Side-chain substitutions in a nanobody directed at a PAAR domain protein

The starting design was a 121-residue nanobody, modelled against strands and loops of a PAAR domain-containing protein from Gammaproteobacteria.

Target sequence: MSNKAVIRLNDTMDHGGKVITAIDGYVYQGIPVAGKGDLVVCPKCEDTFPIVEGSESLKYQGRQITLEGMCTACGAKLITSQKKLLA

Starting nanobody: EVQLVESGGGLVQPGRSLTLSCAASGFISDDVVMTWYRQAPGKQRELVAFIKRDNTDYADSVKGRFTISRDNAKNSIYLQMNSLRPEDTALYYCAATERLGGYGGEYKKYWGQGTQVTVSS

Co-folded model of the target and the binder:
């Protein structure tokens, strides 16, 4: 099994669009890391949606960190912009 | 318990400008995601713009013509619409998405009732 990269603010999705909220206190290379419940904007579905998945093993102050390939409520899959911070 | 009231819509000629306002009845912090949507008769709802703190973006169809802004002292969000076109004709409404306390990622969304914008000769 390979580790999955964490998702950060402004990362995109397979629907297009991007992550628009993130965890202010958890930053990697200057960009806050996203977690379960953070919002995305989806141009295909024309709305904002929460990220509905997060790591059971990687958390920050109780919030599950979201990894590449995890889904939003509209069914989009998140795409990472970096491959160095893995979980 | 947050109520949102839009205003500033009307009938304008193509090429003109309008400013829409969205006033909130309760305190809205910078962490709240504010969105403008529009819907024309017979069409799907479109997301027009959002703002959270300094993070903004726009639908491609309005990018460069519309600007979203927030005035926390007035507890209001604005949409400046320049170079209006007939295809911008729609009911425009705002929404606020607020994170509930805790770490489960729950959000609550509040909707406005809308203000009509009609762009025609």
């Amino acid at each position: 099994m390979s580790n999955k990269a964490v998702i950060r603010l402004n990362d995109t999705m397979d629907h297009g669009g991007k992550v628009i909220t993130a965890i202010d206190g958890y930053v990697y290379q200057g960009i806050p890391v996203a977690g379960k419940g953070d919002l995305v904007v989806c141009p295909k579905c024309e709305d904002t949606f929460p990220i509905v998945e997060g790591s059971e093993s990687l958390k920050y102050q109780g919030r599950q960190i979201t990894l590449e390939g995890m889904c939003t409520a509209c069914g989009a899959k998140l795409i990472t912009s970096q491959k160095k911070l893995l979980a | 318990e947050v109520q949102l009231v839009e205003s500033g819509g009307g009938l304008v000629q193509p090429g003109r400008s309008l400013t829409l306002s969205c006033a909130a009845s309760g305190f809205i912090s910078d962490d709240v995601v504010m969105t403008w949507y529009r819907q024309a008769p017979g069409k799907q709802r479109e997301l027009v713009a959002f703002i959270k703190r300094d993070n903004t973006d726009y639908a491609d169809s309005v990018k460069g013509r519309f600007t979203i802004s927030r005035d926390n002292a007035k507890n209001s969000i604005y949409l400046q619409m320049n170079s209006l076109r007939p295809e911008d004709t729609a009911l425009y409404y705002c929404a606020a998405t607020e994170r509930l306390g805790g770490y489960g990622g729950e959000y609550k969304k509040y909707w406005g009732q809308g203000t009509q914008v009609t762009v025609s000769s």

Every structure and outcome here was computed, and none was checked by experiment. Residues are numbered sequentially along each chain, not by an antibody scheme, and belong to the binder unless marked as the target's.

The nanobody used both its framework and its complementarity-determining regions (CDRs). Framework residues Tyr37, Arg45 and Leu47 joined Lys109 of CDR3 around target Asp47. CDR2 lay against target Lys18, Ile20 and Thr21, while Val33, Thr97 and Tyr107 gathered on target Leu39. Each round altered the best design so far, called the parent.

Round 1 put tryptophan in place of Phe50, aspartate in place of Arg99 and valine in place of Tyr107. Phe50 had rested on target Lys18, Ile20 and Val41, Arg99 near target Arg63, and Tyr107 on target Gly37 and Leu39. The predicted effect on binding, judged against the parent, was a large reduction. No reliable pose emerged, possibly because two packing side chains changed size at once.

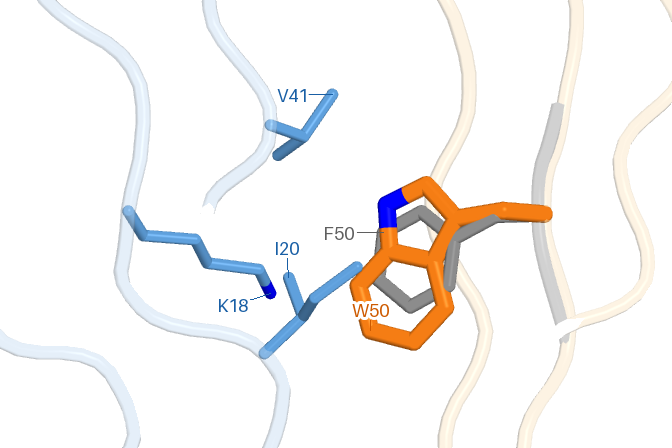
Tryptophan in place of Phe50, overlaid on the parent's pose, with the old side chain gray, the new one orange and target Lys18, Ile20 and Val41 blue. The close-ups each come from a single predicted structure, whose polar contacts are dashed; the description keeps to bonds found in a majority of the models.

Round 2 put isoleucine in place of Thr35, which grazed target Thr48, and aspartate in place of Asn55, which grazed target Leu9, Asn10, Lys18 and Ile20. The variant's computed affinity came out behind the parent's. It could not be placed with confidence, and such light contacts did not explain the loss.

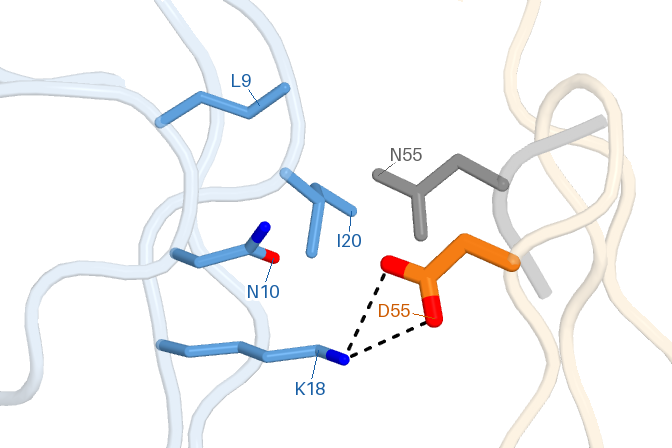
Aspartate in place of Asn55, with target Leu9, Asn10, Lys18 and Ile20.

Round 3 put methionine in place of Val33, glutamate in place of Asp57 and tyrosine in place of Lys109. Val33 had touched target Leu39, while Asp57 and Lys109 had formed salt bridges with target Lys18 and Asp47, respectively. With these mutations, affinity was expected to fall steeply. The pose was uncertain; removing the positive charge at 109 was a plausible cause, though not one tested alone.

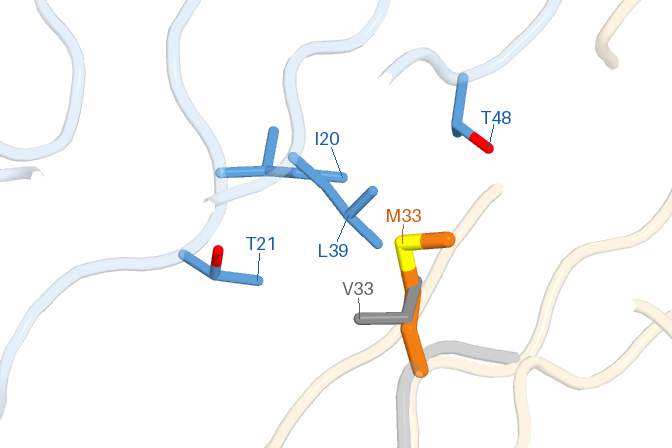
Methionine in place of Val33, overlaid on the parent's pose, with target Ile20, Thr21, Leu39 and Thr48.

Round 4 put arginine in place of Tyr107, which lay against target Gly37 and Leu39 and hydrogen-bonded to that glycine's backbone. The modelled effect on binding was a reduction. No dependable pose remained, and a flexible, charged side chain probably covered the target leucine less well than a flat ring.

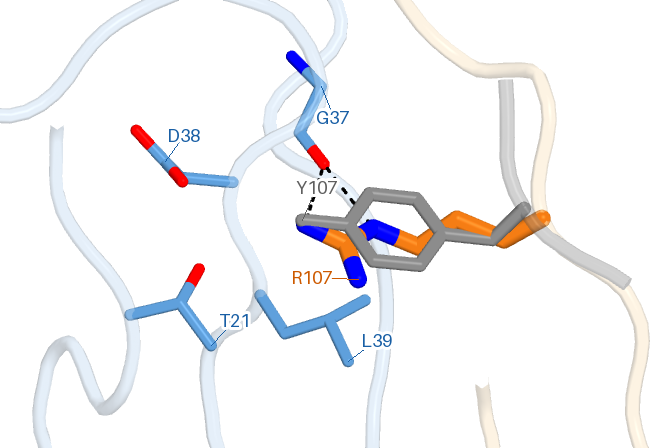
Arginine in place of Tyr107, with target Thr21, Gly37, Asp38 and Leu39.

Round 5 put tyrosine in place of Phe50, arginine in place of Gly105 and phenylalanine in place of Lys109. Phe50 had contacted target Lys18, Ile20 and Val41, Gly105 had skimmed target Lys36 and Gly37, and Lys109 had paired with target Asp47. Predicted affinity came out far behind the parent's. Without a trustworthy pose, a buried hydroxyl, a crowded loop and a lost salt bridge all remained possible causes.

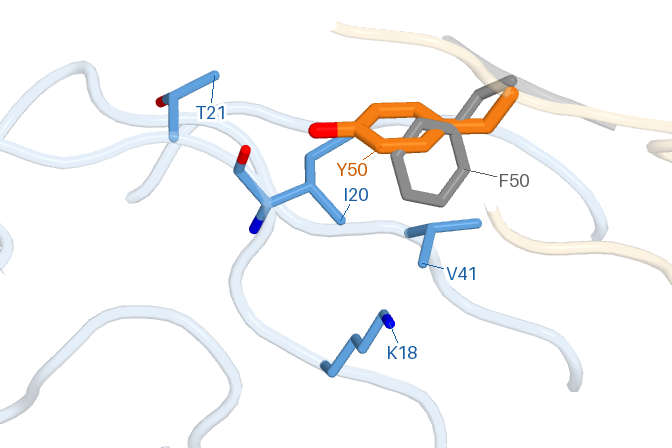
Tyrosine in place of Phe50, overlaid on the parent's pose, with target Lys18, Ile20, Thr21 and Val41.

Round 6 put glutamate in place of Asp57, the CDR2 partner of target Lys18. With this mutation, affinity was expected to hold about steady, and the parent was retained. The salt bridge disappeared, as did contact between Val33 and target Leu39. New contacts may have compensated, including an Arg99 hydrogen bond to the backbone of target Ala22 and Tyr107 packing against target Thr21.

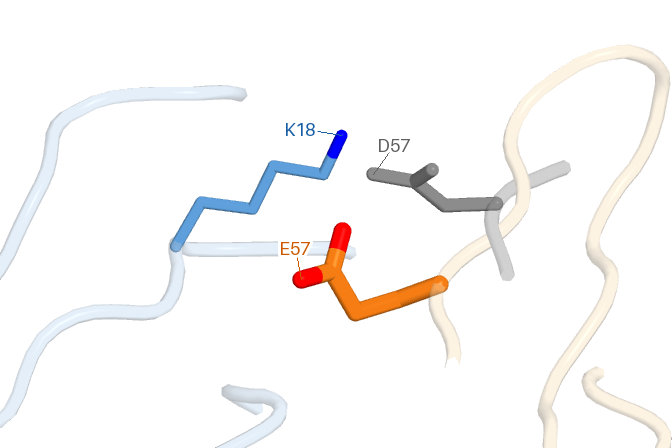
Glutamate in place of Asp57, with target Lys18.

Round 7 put isoleucine in place of Thr56, which only brushed target Lys18, and serine in place of Leu100, which had no lasting contact. The predicted effect on binding was an improvement, and the variant became the parent. Neither new side chain gained a contact, but Asn55 acquired a hydrogen bond to target Asn10 while Val33 left target Leu39. The benefit may have been indirect, through loop conformation.

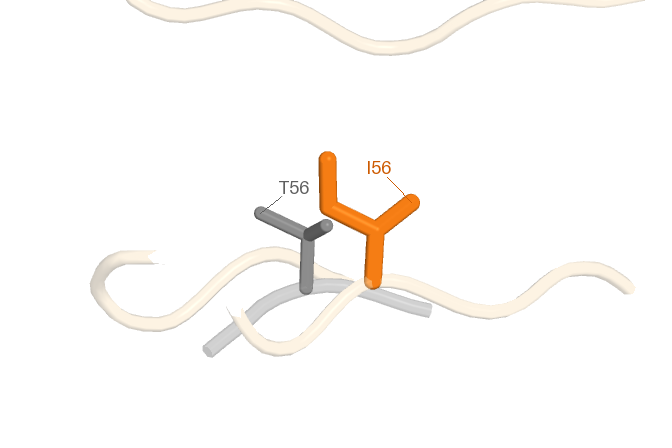
Isoleucine in place of Thr56, with no target residue near enough to draw.

Round 8 put threonine in place of Val32, a CDR1 residue without a steady partner, and phenylalanine in place of Tyr107. In this parent, the tyrosine hydrogen-bonded to target Thr21 and Asp38 and touched target Thr21, Gly37 and Leu39. Computed affinity came out ahead, and both mutations were kept. Phe107 still met target Thr21 and Leu39, suggesting that the hydroxyl was dispensable here. Asp31 also moved away from the like charge of target Asp24, but neither mutation could be credited separately.

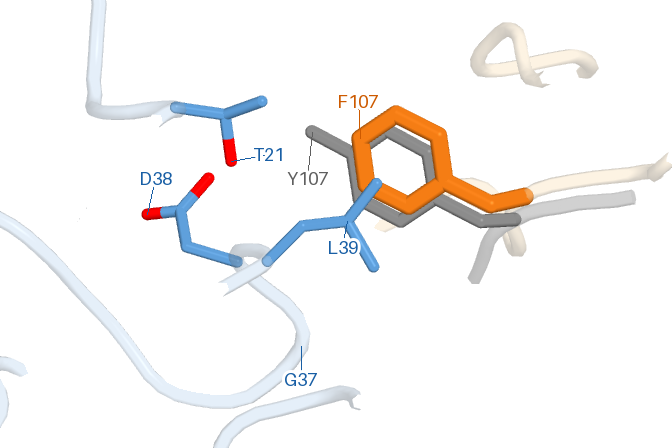
Phenylalanine in place of Tyr107, with target Thr21, Gly37, Asp38 and Leu39.

Round 9 put leucine in place of Phe107, which rested on target Thr21 and Leu39. A binder carrying this mutation was predicted to lose affinity sharply. No reliable pose was found. Because leucine is also hydrophobic, the result suggested that the position needed the breadth or flatness of an aromatic ring.

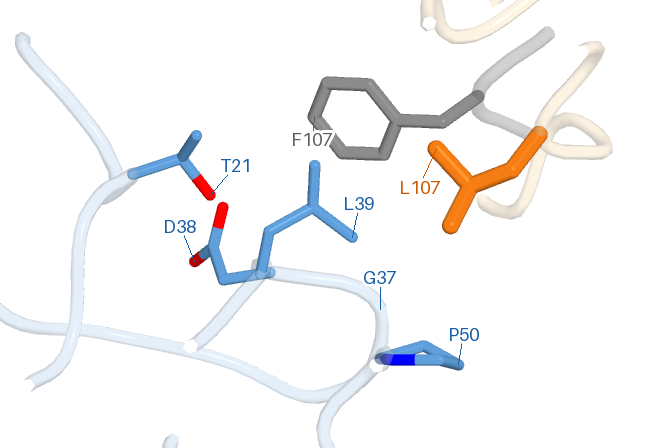
Leucine in place of Phe107, with target Thr21, Gly37, Asp38, Leu39 and Pro50.

Round 10 put threonine in place of Lys52, tryptophan in place of Tyr103 and leucine in place of Phe107. Lys52 had touched target Thr21, Tyr103 had grazed target Gln61 and Arg63, and Phe107 had covered target Thr21 and Leu39. The computed effect on binding was a large reduction. Thr52 met target Ile20, Trp103 found no steady partner, and Leu107 shifted to target Pro50. Given round 9, losing the ring at 107 was probably sufficient.

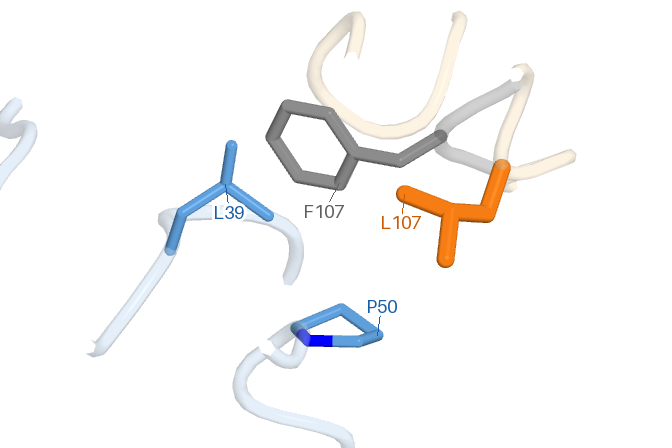
Leucine in place of Phe107, with the parent overlaid on the new pose beside target Leu39 and Pro50.

Round 11 put tyrosine in place of Lys52, which leaned on target Thr21 from CDR2. Predicted affinity came out ahead of the parent's, and the mutation was carried forward. Tyr52 met the same threonine, perhaps offering a broader, more rigid surface. Val33 and Leu47 gained packing on target Leu39 and Val41, respectively. These gains apparently outweighed a lost hydrogen bond from Asn55 to target Lys18, the departure of Phe107 from target Thr21 and the return of Asp31 toward target Asp24.

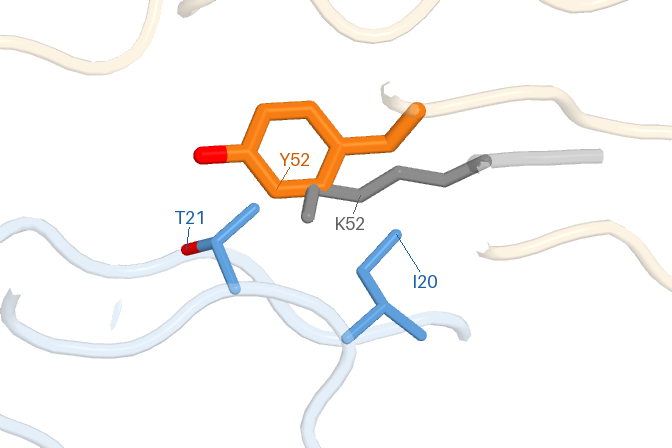
Tyrosine in place of Lys52, with target Ile20 and Thr21.

Round 12 put tyrosine in place of Phe107, now on target Leu39 and Pro50, and asparagine in place of Lys109, which paired with target Asp47 and hydrogen-bonded to target Thr48. With both mutations, affinity was expected to fall far below the parent's. Tyr107 retained only target Pro50, Asn109 scarcely reached the lysine's partners, and Tyr37 and Leu47 lost contacts with target Asp47. The shorter, neutral residue at 109 was the likelier cause, since earlier parents had accommodated Tyr107.

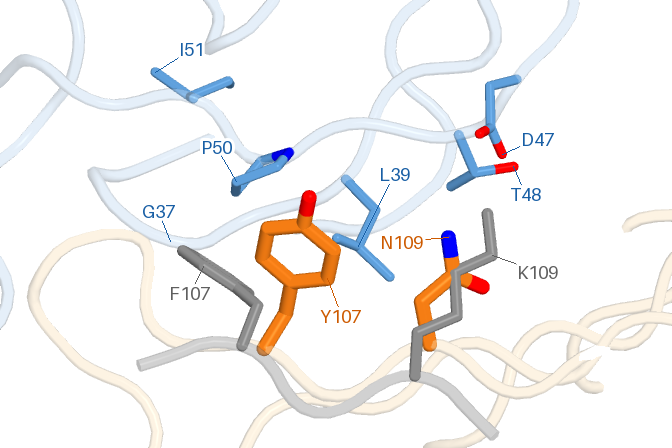
Tyrosine in place of Phe107 and asparagine in place of Lys109, with target residues including Leu39, Asp47, Thr48 and Pro50.

Round 13 put proline in place of Asn55, which hydrogen-bonded to the backbone of target Ile20. The predicted effect on binding was a large reduction. Pro55 made no lasting contact, and losses spread to the framework packing and to a salt bridge between Arg99 and target Asp24. Proline cannot donate a hydrogen bond and restricts the backbone, so it may have both detached and distorted this part of CDR2.

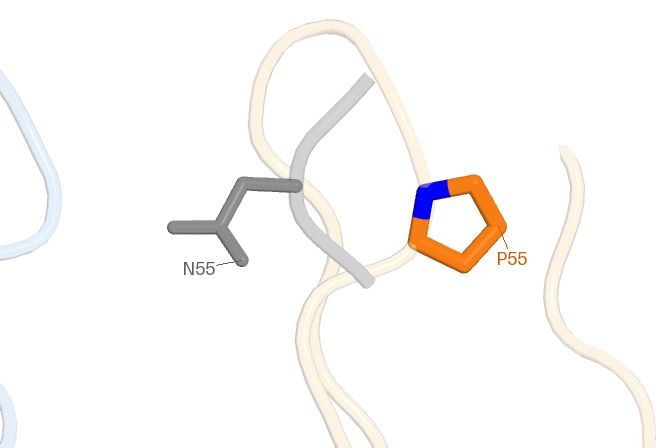
Proline in place of Asn55, with the parent overlaid on the new pose and no target residue near enough to draw.

Round 14 put isoleucine in place of both Asp57, the salt-bridge partner of target Lys18, and Phe107, which covered target Leu39 and Pro50. Modelled affinity came out far behind the parent's, and the pose was unresolved. Rounds 6 and 9 suggested that losing the ring cost more than losing the salt bridge.

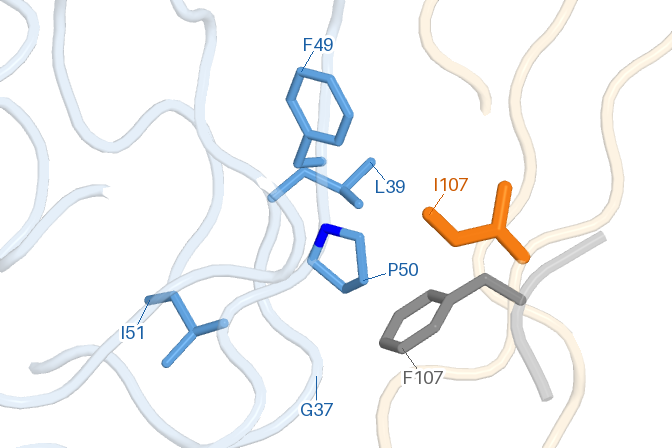
Isoleucine in place of Phe107, with target Gly37, Leu39, Phe49, Pro50 and Ile51.

Round 15 put glutamine in place of Arg99, asparagine in place of Gly102 and tyrosine in place of Phe107, all in CDR3. Arg99 had contacted target Thr21, Ala22 and Leu39 and formed salt bridges with target Asp24 and Asp38, while lying near the positive target Arg63. Gly102 had brushed target Lys36, Gly37 and Arg63, and Phe107 had covered target Leu39 and Pro50. With these mutations, affinity was predicted to rise, and all three were kept.

Gln99 hydrogen-bonded to target Thr21 and still touched target Leu39, while Tyr107 preserved the ring's contacts. Asn102 settled against target Ile23 and Asp24, hydrogen-bonding to target Arg63 and to the backbone of target Ala22 and Asp24. Neutral amides both donate and accept hydrogen bonds, which may have suited this patch of mixed charge, although no mutation was isolated.

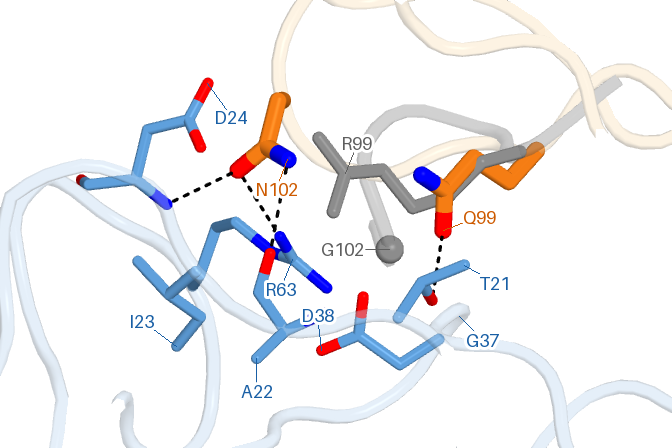
Glutamine in place of Arg99 and asparagine in place of Gly102, with target residues including Thr21, Ala22, Ile23, Asp24 and Arg63.

Round 16 put threonine in place of both Arg53, which formed a salt bridge with target Asp24, and Lys109, which engaged target Asp47 and Thr48. The computed effect on binding was a large reduction. The pose shifted and Thr53 had no steady partner. Thr109 hydrogen-bonded to target Asp47, but Tyr37 and Arg45 lost their hold on it. Removing two positive charges facing acidic residues probably loosened both sites.

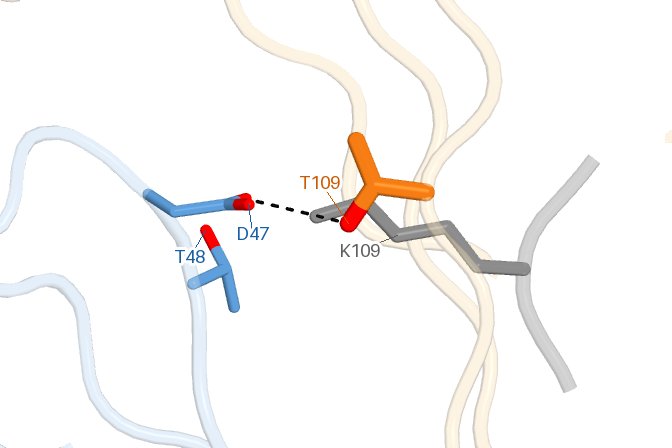
Threonine in place of Lys109, with target Asp47 and Thr48.

Round 17 put glutamate in place of Asp57, paired with target Lys18, and phenylalanine in place of Tyr107, on target Leu39 and Pro50. Predicted affinity came out behind the parent's. Both new residues kept those contacts, but Leu47 left target Val41, and Asn55 and Gln99 lost hydrogen bonds to target Ile20 and Thr21, respectively. Each mutation had been tolerated earlier, so their effects seemed to depend on the surrounding sequence.

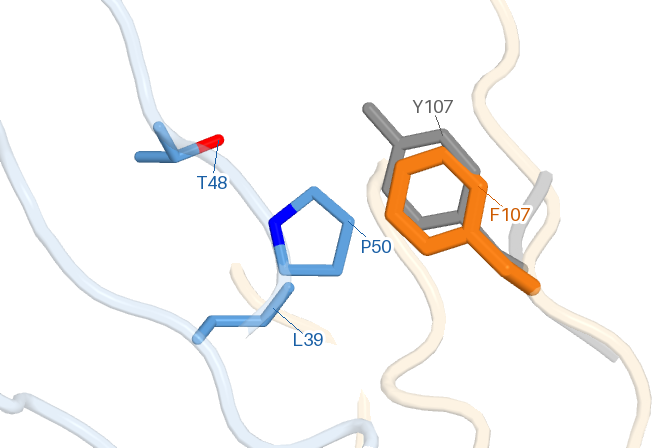
Phenylalanine in place of Tyr107, with target Leu39, Thr48 and Pro50.

Round 18 put glutamine in place of Phe50, phenylalanine in place of Ser100 and arginine in place of Tyr103. Phe50 had rested on target Ile20 and Val41, while Ser100 and Tyr103 had grazed target Gly37 and Asp24, respectively. With these mutations, affinity was expected to fall. Gln50 kept the ring's partners, the other two made no steady contact, Asn55 changed its hydrogen bonds, and Lys109 lost its bond to target Thr48. A polar amide on a hydrophobic patch was one possible cause.

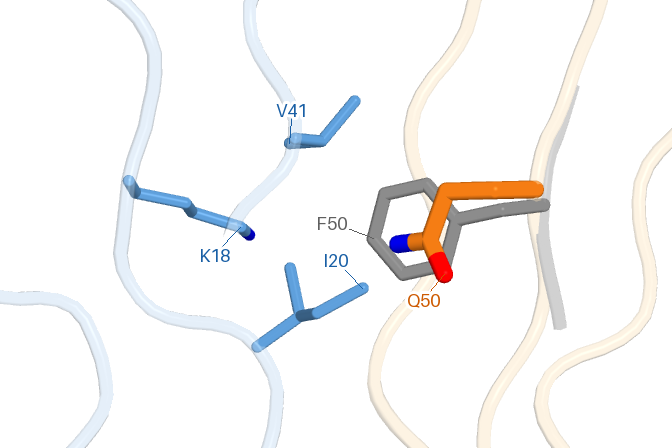
Glutamine in place of Phe50, with target Lys18, Ile20 and Val41.

The best design overall came from round 15, with predicted binding far better than the start's. It carried Thr32, Tyr52, Ile56, Gln99, Ser100 and Asn102, and position 107 had returned to tyrosine. Its interface was modelled with confidence.

Final nanobody: EVQLVESGGGLVQPGRSLTLSCAASGFISDDTVMTWYRQAPGKQRELVAFIYRDNIDYADSVKGRFTISRDNAKNSIYLQMNSLRPEDTALYYCAATEQSGNYGGEYKKYWGQGTQVTVSS

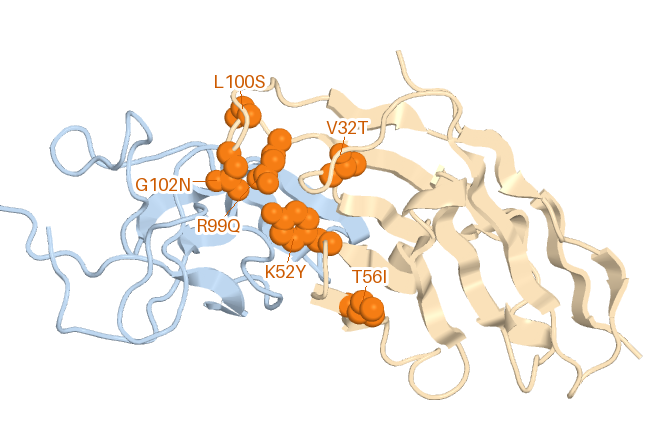
The final complex, with the target pale blue, the binder pale orange and side chains that differ from the start as orange spheres.

The predictions favored an aromatic ring at binder position 107 over target Leu39, either tyrosine or phenylalanine according to context. They also favored lysine at 109, joining Tyr37, Arg45 and Leu47 around target Asp47; every replacement fared much worse, although each came with other mutations. In CDR2, the preferred arrangement had Phe50 on target Ile20 and Val41, Tyr52 on target Thr21 and Asn55 available for hydrogen bonding, with Arg53 and Asp57 complementing the charges of target Asp24 and Lys18. Neutral amides at 99 and 102, tested only together, suited the target loop from Thr21 to Asp24 and nearby target Arg63. The predictions argued against aliphatic residues or arginine at 107, proline at 55 and, less conclusively, replacing Phe50 or removing positive charges that faced the target's aspartates.